The target is a lipid-binding hydrolase from Bacteroides.

Target sequence: MMNRKLIYLFICALFVFCSCNDDDKIDYTAPGILAGEWWVTYYQETAPDKWEVIGDYKNLPLYTYNSAANKADELFVDDLGEFWDFKVKAFANPGALSFGSDAELPNLSYEDCNVVITEGKVMFNVAKSKTGIVTDSICFKVKFSDDSEQLVYKVEGHKRTGWTDDEY

Starting minibinder sequence: VEELLKRAEALKGKKAKRLVKKFKRAFSIKYTRAMLYAEENGLDTEEYAEKFYEEFEEEYYEEYEEELEALEAEQ

Folding the sequences together gives this model.
């Protein structure tokens, strides 16, 4: 029984290594850092770099959340049916506070719709809620394959605070 | 325009709700662009809006009616 105790210590060290490192990254900082409930406004591009609010599409709920696998490089973006009825699993880069896609993503809400998200970004503590509470911001651009106009839309908003007076 | 919406709103289900949303969304997007065009070209905005309503209804009537009829047949 040479080194049975040493083998146990080695195995325990391996588990401690993996557990501590993964727990800190996944639970505290990775995809959760981009996740949130947001109030967003939708803009259409009417000329190069000129944006106009689309009708009454203002201060609508939008969710970002982790994939079921809780992978650091995946982020669901879900408009809750408020604009285009889109839900996509986008690529995420938590270290850069960015998200999006290089190509068309299948819309998980309905068939025959593909979605491209570009310039997705979260910024901490740069936005203000309805009552002026400092909160995080979200911004991205989006395009839909079933859009007859083939426009680029911009989505901008702030993180929901949960206070009753900050609800729309 | 109102007749198609009324028919769509009488239907049940997620596909019918999506059709109503698609119609209203398309209106909002196209109307904004039409009014900007009228302003940029010095057109009478009330007169141009009336023209827009007629053209929008004609353009979307065929597309939406076909989809609406398919949904009605499923009911």
């Amino acid at each position: 029984m040479m080194n049975r105790k040493l083998i146990y210590l080695f195995i325990c060290a391996l588990f401690v290594f993996c557990s501590c490192n993964d727990d800190d990254k996944i639970d505290y900082t990775a995809p959760g850092i981009l996740a949130g409930e947001w109030w967003v406004t939708y803009y259409q591009e009417t000329a190069p770099d000129k944006w106009e609010v689309i009708g009454d599409y203002k201060n609508l709920p939008l969710y970002t959340y982790n994939s079921a696998a809780n992978k650091a490089d995946e982020l669901f973006v879900d408009d809750l049916g408020e604009f285009w009825d889109f839900k996509v699993k986008a690529f995420a880069n938590p270290g850069a506070l960015s998200f999006g896609s290089d190509a068309e993503l299948p819309n998980l809400s309905y068939e025959d719709c593909n979605v491209v998200i570009t310039e997705g970004k979260v910024m901490f503590n740069v936005a203000k809620s309805k009552t002026g509470i400092v909160t995080d911001s979200i911004c991205f651009k989006v395009k839909f394959s079933d859009d007859s106009e083939q426009l680029v839309y911009k989505v901008e908003g702030h993180k929901r605070t949960g206070w009753t007076d900050d609800e729309y | 325009v109102e007749e198609l919406l009324k028919r769509a709103e009488a239907l049940k289900g997620k596909k019918a709700k999506r059709l109503v949303k698609k119609f209203k969304r398309a209106f909002s997007i196209k109307y904004t662009r039409a009014m900007l065009y009228a302003e940029e070209n010095g057109l009478d905005t009330e007169e141009y809006a009336e023209k827009f309503y007629e053209e929008f209804e004609e353009e979307y009537y065929e597309e939406y009616e076909e989809e609406l009829e398919a949904l009605e047949a499923e009911q």

All structures and binding outcomes here are predictions from computer-built interfaces, not measurements.

## Trial 1: R25→V/R33→T

In the binder's second helix, R25 lies against target Y57, F83 and W84 and hydrogen-bonds to the F83 backbone. R33 hydrogen-bonds to target Q44 and the E45 backbone and touches L151. Grafting both substitutions onto the baseline (the best design so far) greatly loosens its predicted grip.

V25 still meets the aromatic rings but loses the backbone bond, and T33 keeps only the bond to Q44. Shortening either arginine could be responsible.

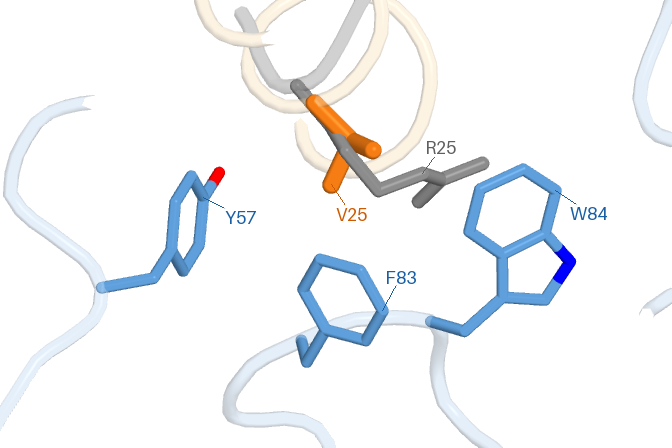
R25→V beside target Y57, F83 and W84, with the old side chain gray, the new one orange and target residues blue. The close-ups each come from a single predicted structure, whose polar contacts are dashed; only those that persist from model to model count as bonds in the text.

## Trial 2: K14→D/R33→H

Binder K14 has no lasting target contact, while R33 reaches target Q44, E45 and L151. Computationally, this variant binds very unfavorably compared with the baseline.

H33 gives up those partners and only rests against target T46. The lost hydrogen bonds may matter, though D14 also adds negative charge near an acidic target.

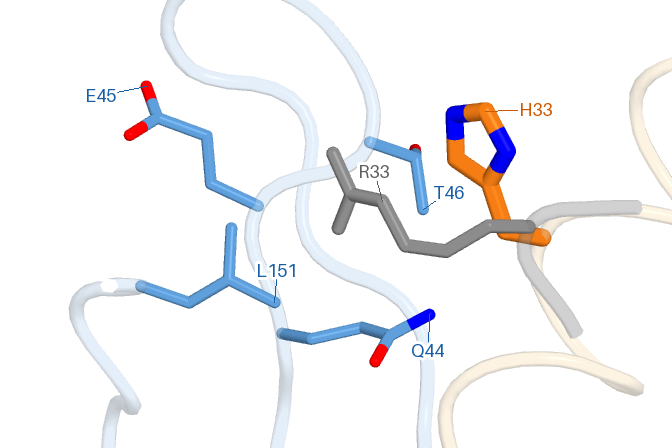
R33→H with target Q44, E45, T46 and L151.

## Trial 3: R33→N/L36→S

R33 changes again, along with L36, which leans on target T46 and E52. Set against the baseline, the variant is predicted to be a roughly equivalent binder.

The pose shifts: N33 keeps a hydrogen bond to Q44, S36 forms one to T46, and binder S28 meets target Y57. Arginine therefore seems dispensable at 33, at least in this combination.

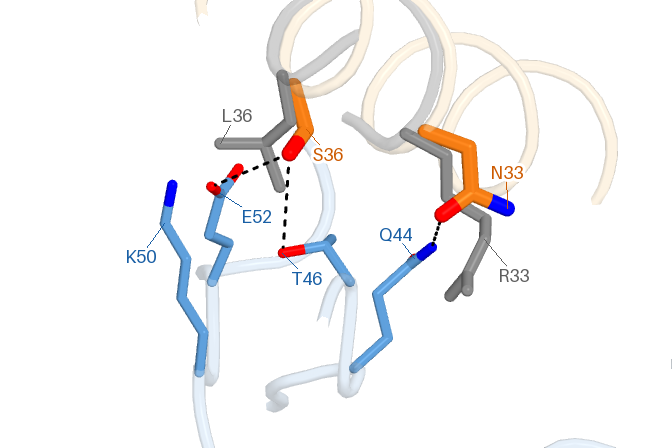
R33→N/L36→S with target Q44, T46, K50 and E52, the old binder overlaid on the new pose.

## Trial 4: I29→M/K30→R/L36→H

Binder I29 nestles against target I54 and Y153, its backbone hydrogen-bonded to Q44. K30 forms a salt bridge with target E149, and L36 touches T46 and E52. The bottom line is essentially unaffected predicted binding.

The flexible M29 also reaches F83 and W84, R30 keeps the salt bridge, and H36 hydrogen-bonds to T46. Binder R33, however, trades E45 and L151 for E149, so gains and losses may cancel.

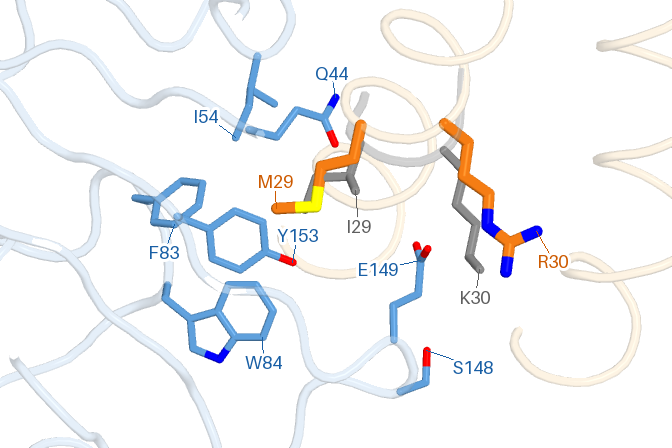
I29→M/K30→R with target Q44, I54, F83, W84, E149 and Y153.

## Trial 5: L36→V/Y60→N

L36 sits against target T46 and E52, while Y60, in the binder's third helix, only grazes target S148. Grafting on this pair improves the modelled grip, and the variant becomes the baseline.

V36 touches E52, and N60 has no stable contact. Binder S28 now meets target Y57, T32 hydrogen-bonds to the target's G55 backbone, and R33 takes over the E149 salt bridge from K30 while releasing E45. Smaller side chains may let the helix settle better, although similar contacts appear in trial 4 without a gain.

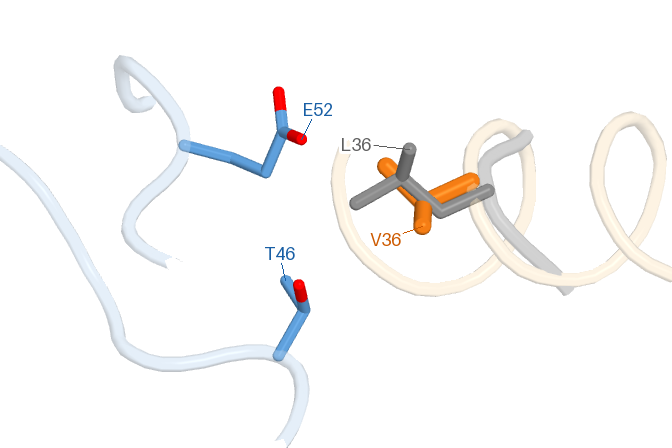
L36→V with target T46 and E52, the old binder overlaid on the new pose.

## Trial 6: L5→E/K30→V

L5, in the binder's first helix, is off the interface, and K30 now just brushes target E149. Computationally, the variant binds unfavorably compared with the baseline.

E5 makes no contact and V30 still brushes E149, so the contacts offer no explanation. Added negative charge or a less stable helix could contribute.

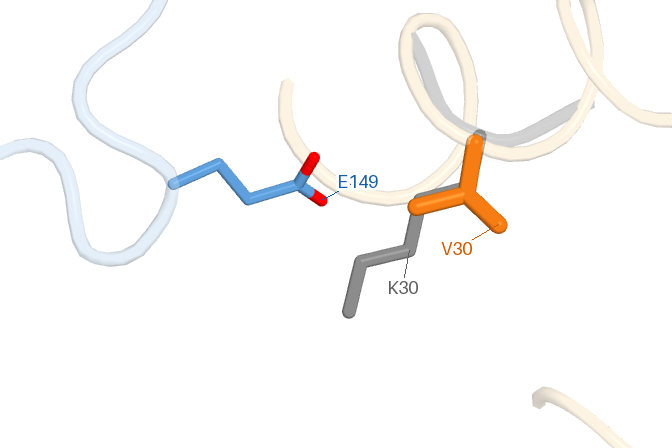
K30→V beside target E149.

## Trial 7: V36→L/Y53→E

Binder V36 touches target E52, and binder Y53 has no persistent contact. This variant is a weaker predicted binder than the baseline.

The restored leucine meets both T46 and E52, but a salt bridge between binder E40 and target K50 disappears. Together with trial 5, this suggests valine fits better than leucine, though neither trial changes position 36 alone.

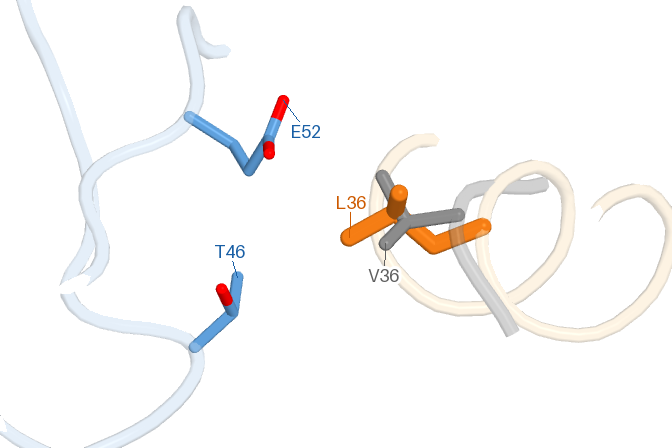
V36→L with target T46 and E52.

## Trial 8: S28→A/L43→I/T45→P

Binder S28 rests on target Y57, while L43, in a loop, and T45, in the third helix, stay clear of the target. The net result is little change in computed binding.

A28 preserves the contact with Y57, which apparently needs no serine hydroxyl. I43 and P45 remain off the interface.

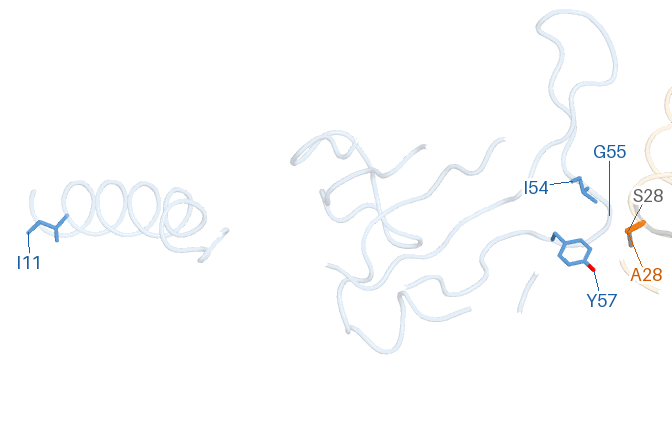
S28→A with target I54, G55 and Y57.

## Trial 9: V1→I/A26→E/S28→A

Binder V1, at the chain's start, and A26, in the second helix, have no regular target partners, while S28 touches target Y57. Adding these substitutions tightens the predicted grip, and all three enter the baseline.

A28 again sits against Y57, and I1 and E26 gain no contacts, leaving the improvement unexplained. Alanine favors helices and suits an aromatic neighbor, but it brings no gain in trial 8's combination, so it cannot be credited alone.

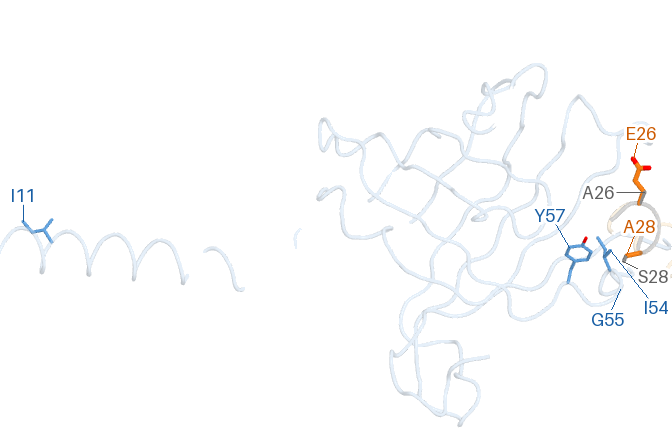
S28→A/A26→E with target I54, G55 and Y57.

## Trial 10: E55→A/E69→R

Both glutamates lie in the binder's third helix, off the interface. In the model, the variant binds comparably to the baseline.

Neither replacement engages the target. Making the binder more positive is evidently not enough by itself.

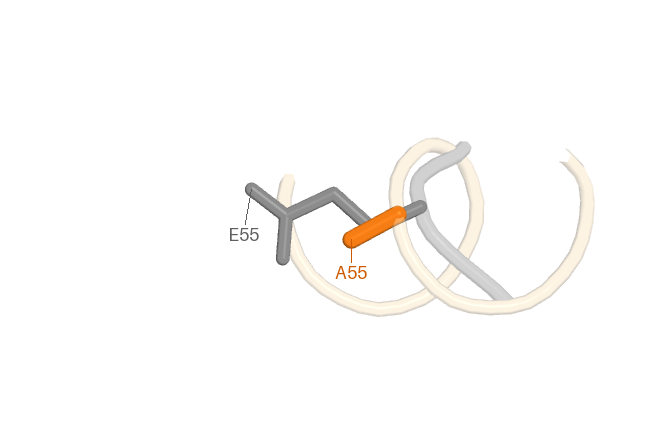
E55→A, with no target residue near enough to draw.

## Trial 11: K24→G/R25→G/I29→V

Binder K24 skims target Y57. R25 spans target Y57, F83 and W84, with hydrogen bonds to Y57 and F83, and I29 meets Q44, I54 and Y153. Against the baseline, this variant is predicted to be a far weaker binder.

No reliable binding arrangement emerges. Adjacent glycines probably destabilize the helix, while the smaller residues remove much of its contact surface.

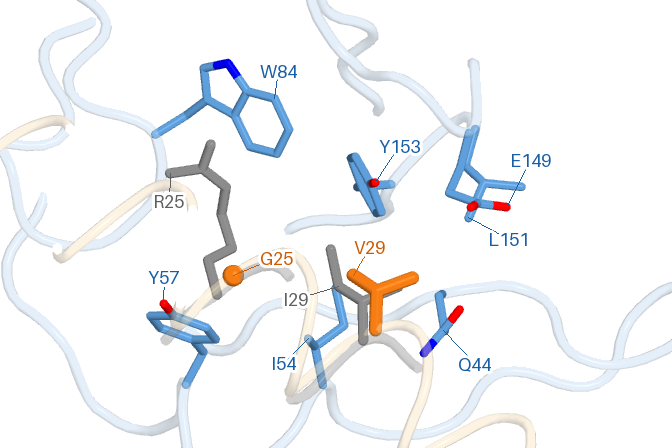
I29→V/R25→G with target Q44, I54, Y57, W84 and Y153.

## Trial 12: A10→G/F23→M/E62→G

These positions, one in each binder helix, have no sustained contact with the target. Overall, predicted binding stays about the same.

The new residues also stay off the interface. Binder K21 stops pressing against target G81, apparently at little cost.

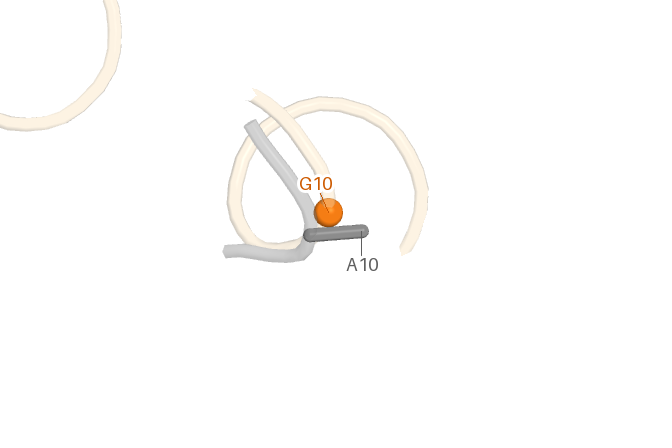
A10→G, with no target residue near enough to draw.

## Trial 13: R25→E/I29→L/K30→L

Binder R25 covers the target's aromatic patch, I29 lies against I54 and Y153, and K30 grazes E149. Grafting on the three substitutions sharply loosens the modelled grip.

The binder's placement becomes uncertain. Glutamate is shorter than arginine and cannot donate its side-chain hydrogen bond to a backbone carbonyl, a plausible cause, though the leucines may contribute.

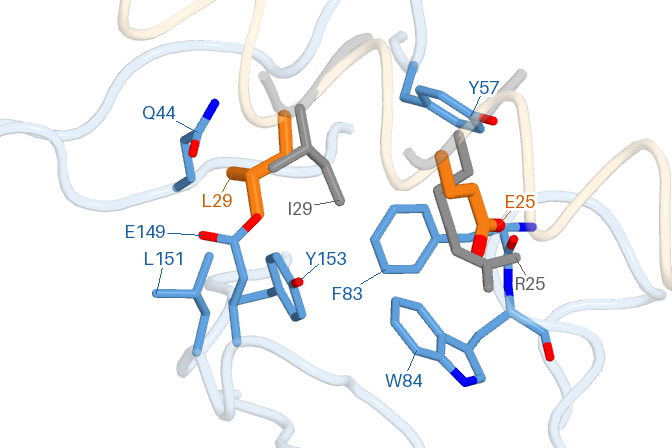
R25→E/I29→L with target Q44, Y57, F83, W84 and Y153, the variant overlaid on the earlier pose.

## Trial 14: R18→F/R25→K/R33→H

Binder R18 pairs with target D85 and leans on Y110, R25 engages Y57, F83 and W84, and R33 bonds to Q44 and E149. Computationally, the variant binds far less favorably than the baseline.

F18 keeps Y110 but loses the salt bridge, and H33 hardly reaches Q44. K25 retains its backbone bond to Y57 and touches F83 and W84, yet loses the F83 hydrogen bond. These polar losses likely add up.

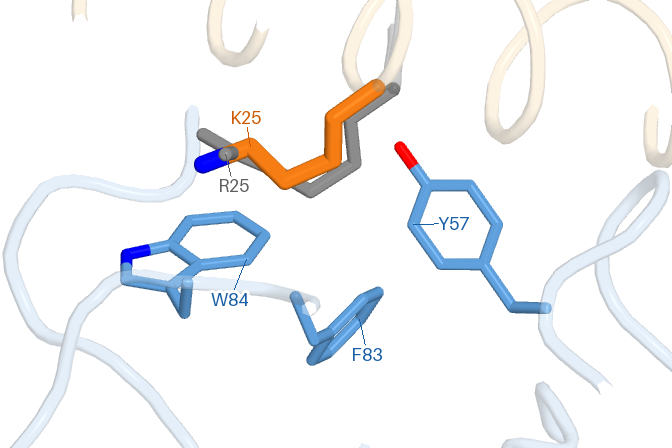
R25→K with target Y57, F83 and W84.

## Trial 15: R18→E/R25→N/I29→V

Binder R18 contacts target D85 and Y110, R25 the aromatic patch, and I29 Q44, I54 and Y153. This variant is expected to be a much weaker binder than the baseline.

The model finds no convincing pose. E18 would face a like charge at D85, and N25 and V29 may be too short to fill their sites.

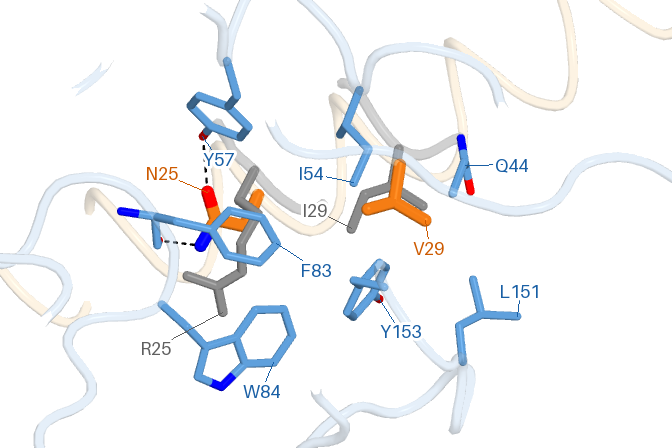
I29→V/R25→N with target Q44, I54, Y57, F83, W84 and Y153.

## What the target wants

The best design comes from trial 9 and carries V1→I/A26→E/S28→A/L36→V/Y60→N. It has a confidently modelled interface and is predicted to bind far better than the start.

Final sequence: IEELLKRAEALKGKKAKRLVKKFKREFAIKYTRAMVYAEENGLDTEEYAEKFYEEFEEENYEEYEEELEALEAEQ

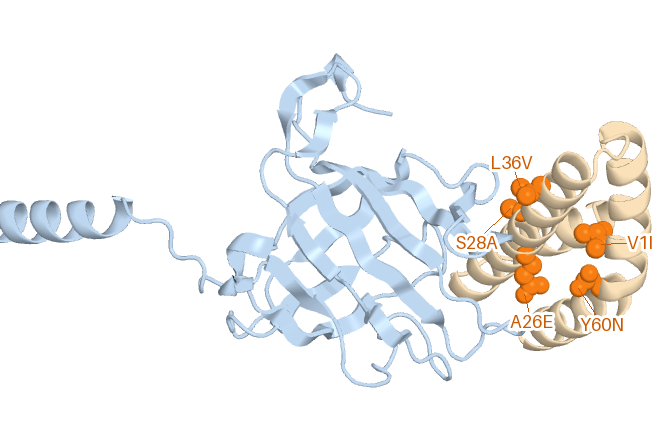
The final complex, with the target pale blue, the binder pale orange and the side chains that differ from the start as orange spheres.

The predictions favor an interface carried by the binder's second helix. They most consistently favor arginine at 25, long enough to lie across target Y57, F83 and W84 while bonding to the F83 backbone. Every variant replacing it fares far worse, though all carry other substitutions. Position 29 suits a sizable hydrophobic residue against target I54 and Y153, either isoleucine or apparently methionine.

Around this center, binder R18 pairs with target D85, and R33 with Q44 and E149. Asparagine at 33 is tolerated in one combination, whereas variants with histidine or threonine do poorly. Binder K21 and T32 hydrogen-bond to the target backbone at G81 and G55. Compact residues suit position 28, against target Y57, and position 36, against T46 and E52.

The predictions argue against shortening positions 25 and 29 together, placing glycines mid-helix at the interface, or giving up the positive charge at 18. Positions off the interface often tolerate change, but some accompany gains or losses that contacts alone cannot explain.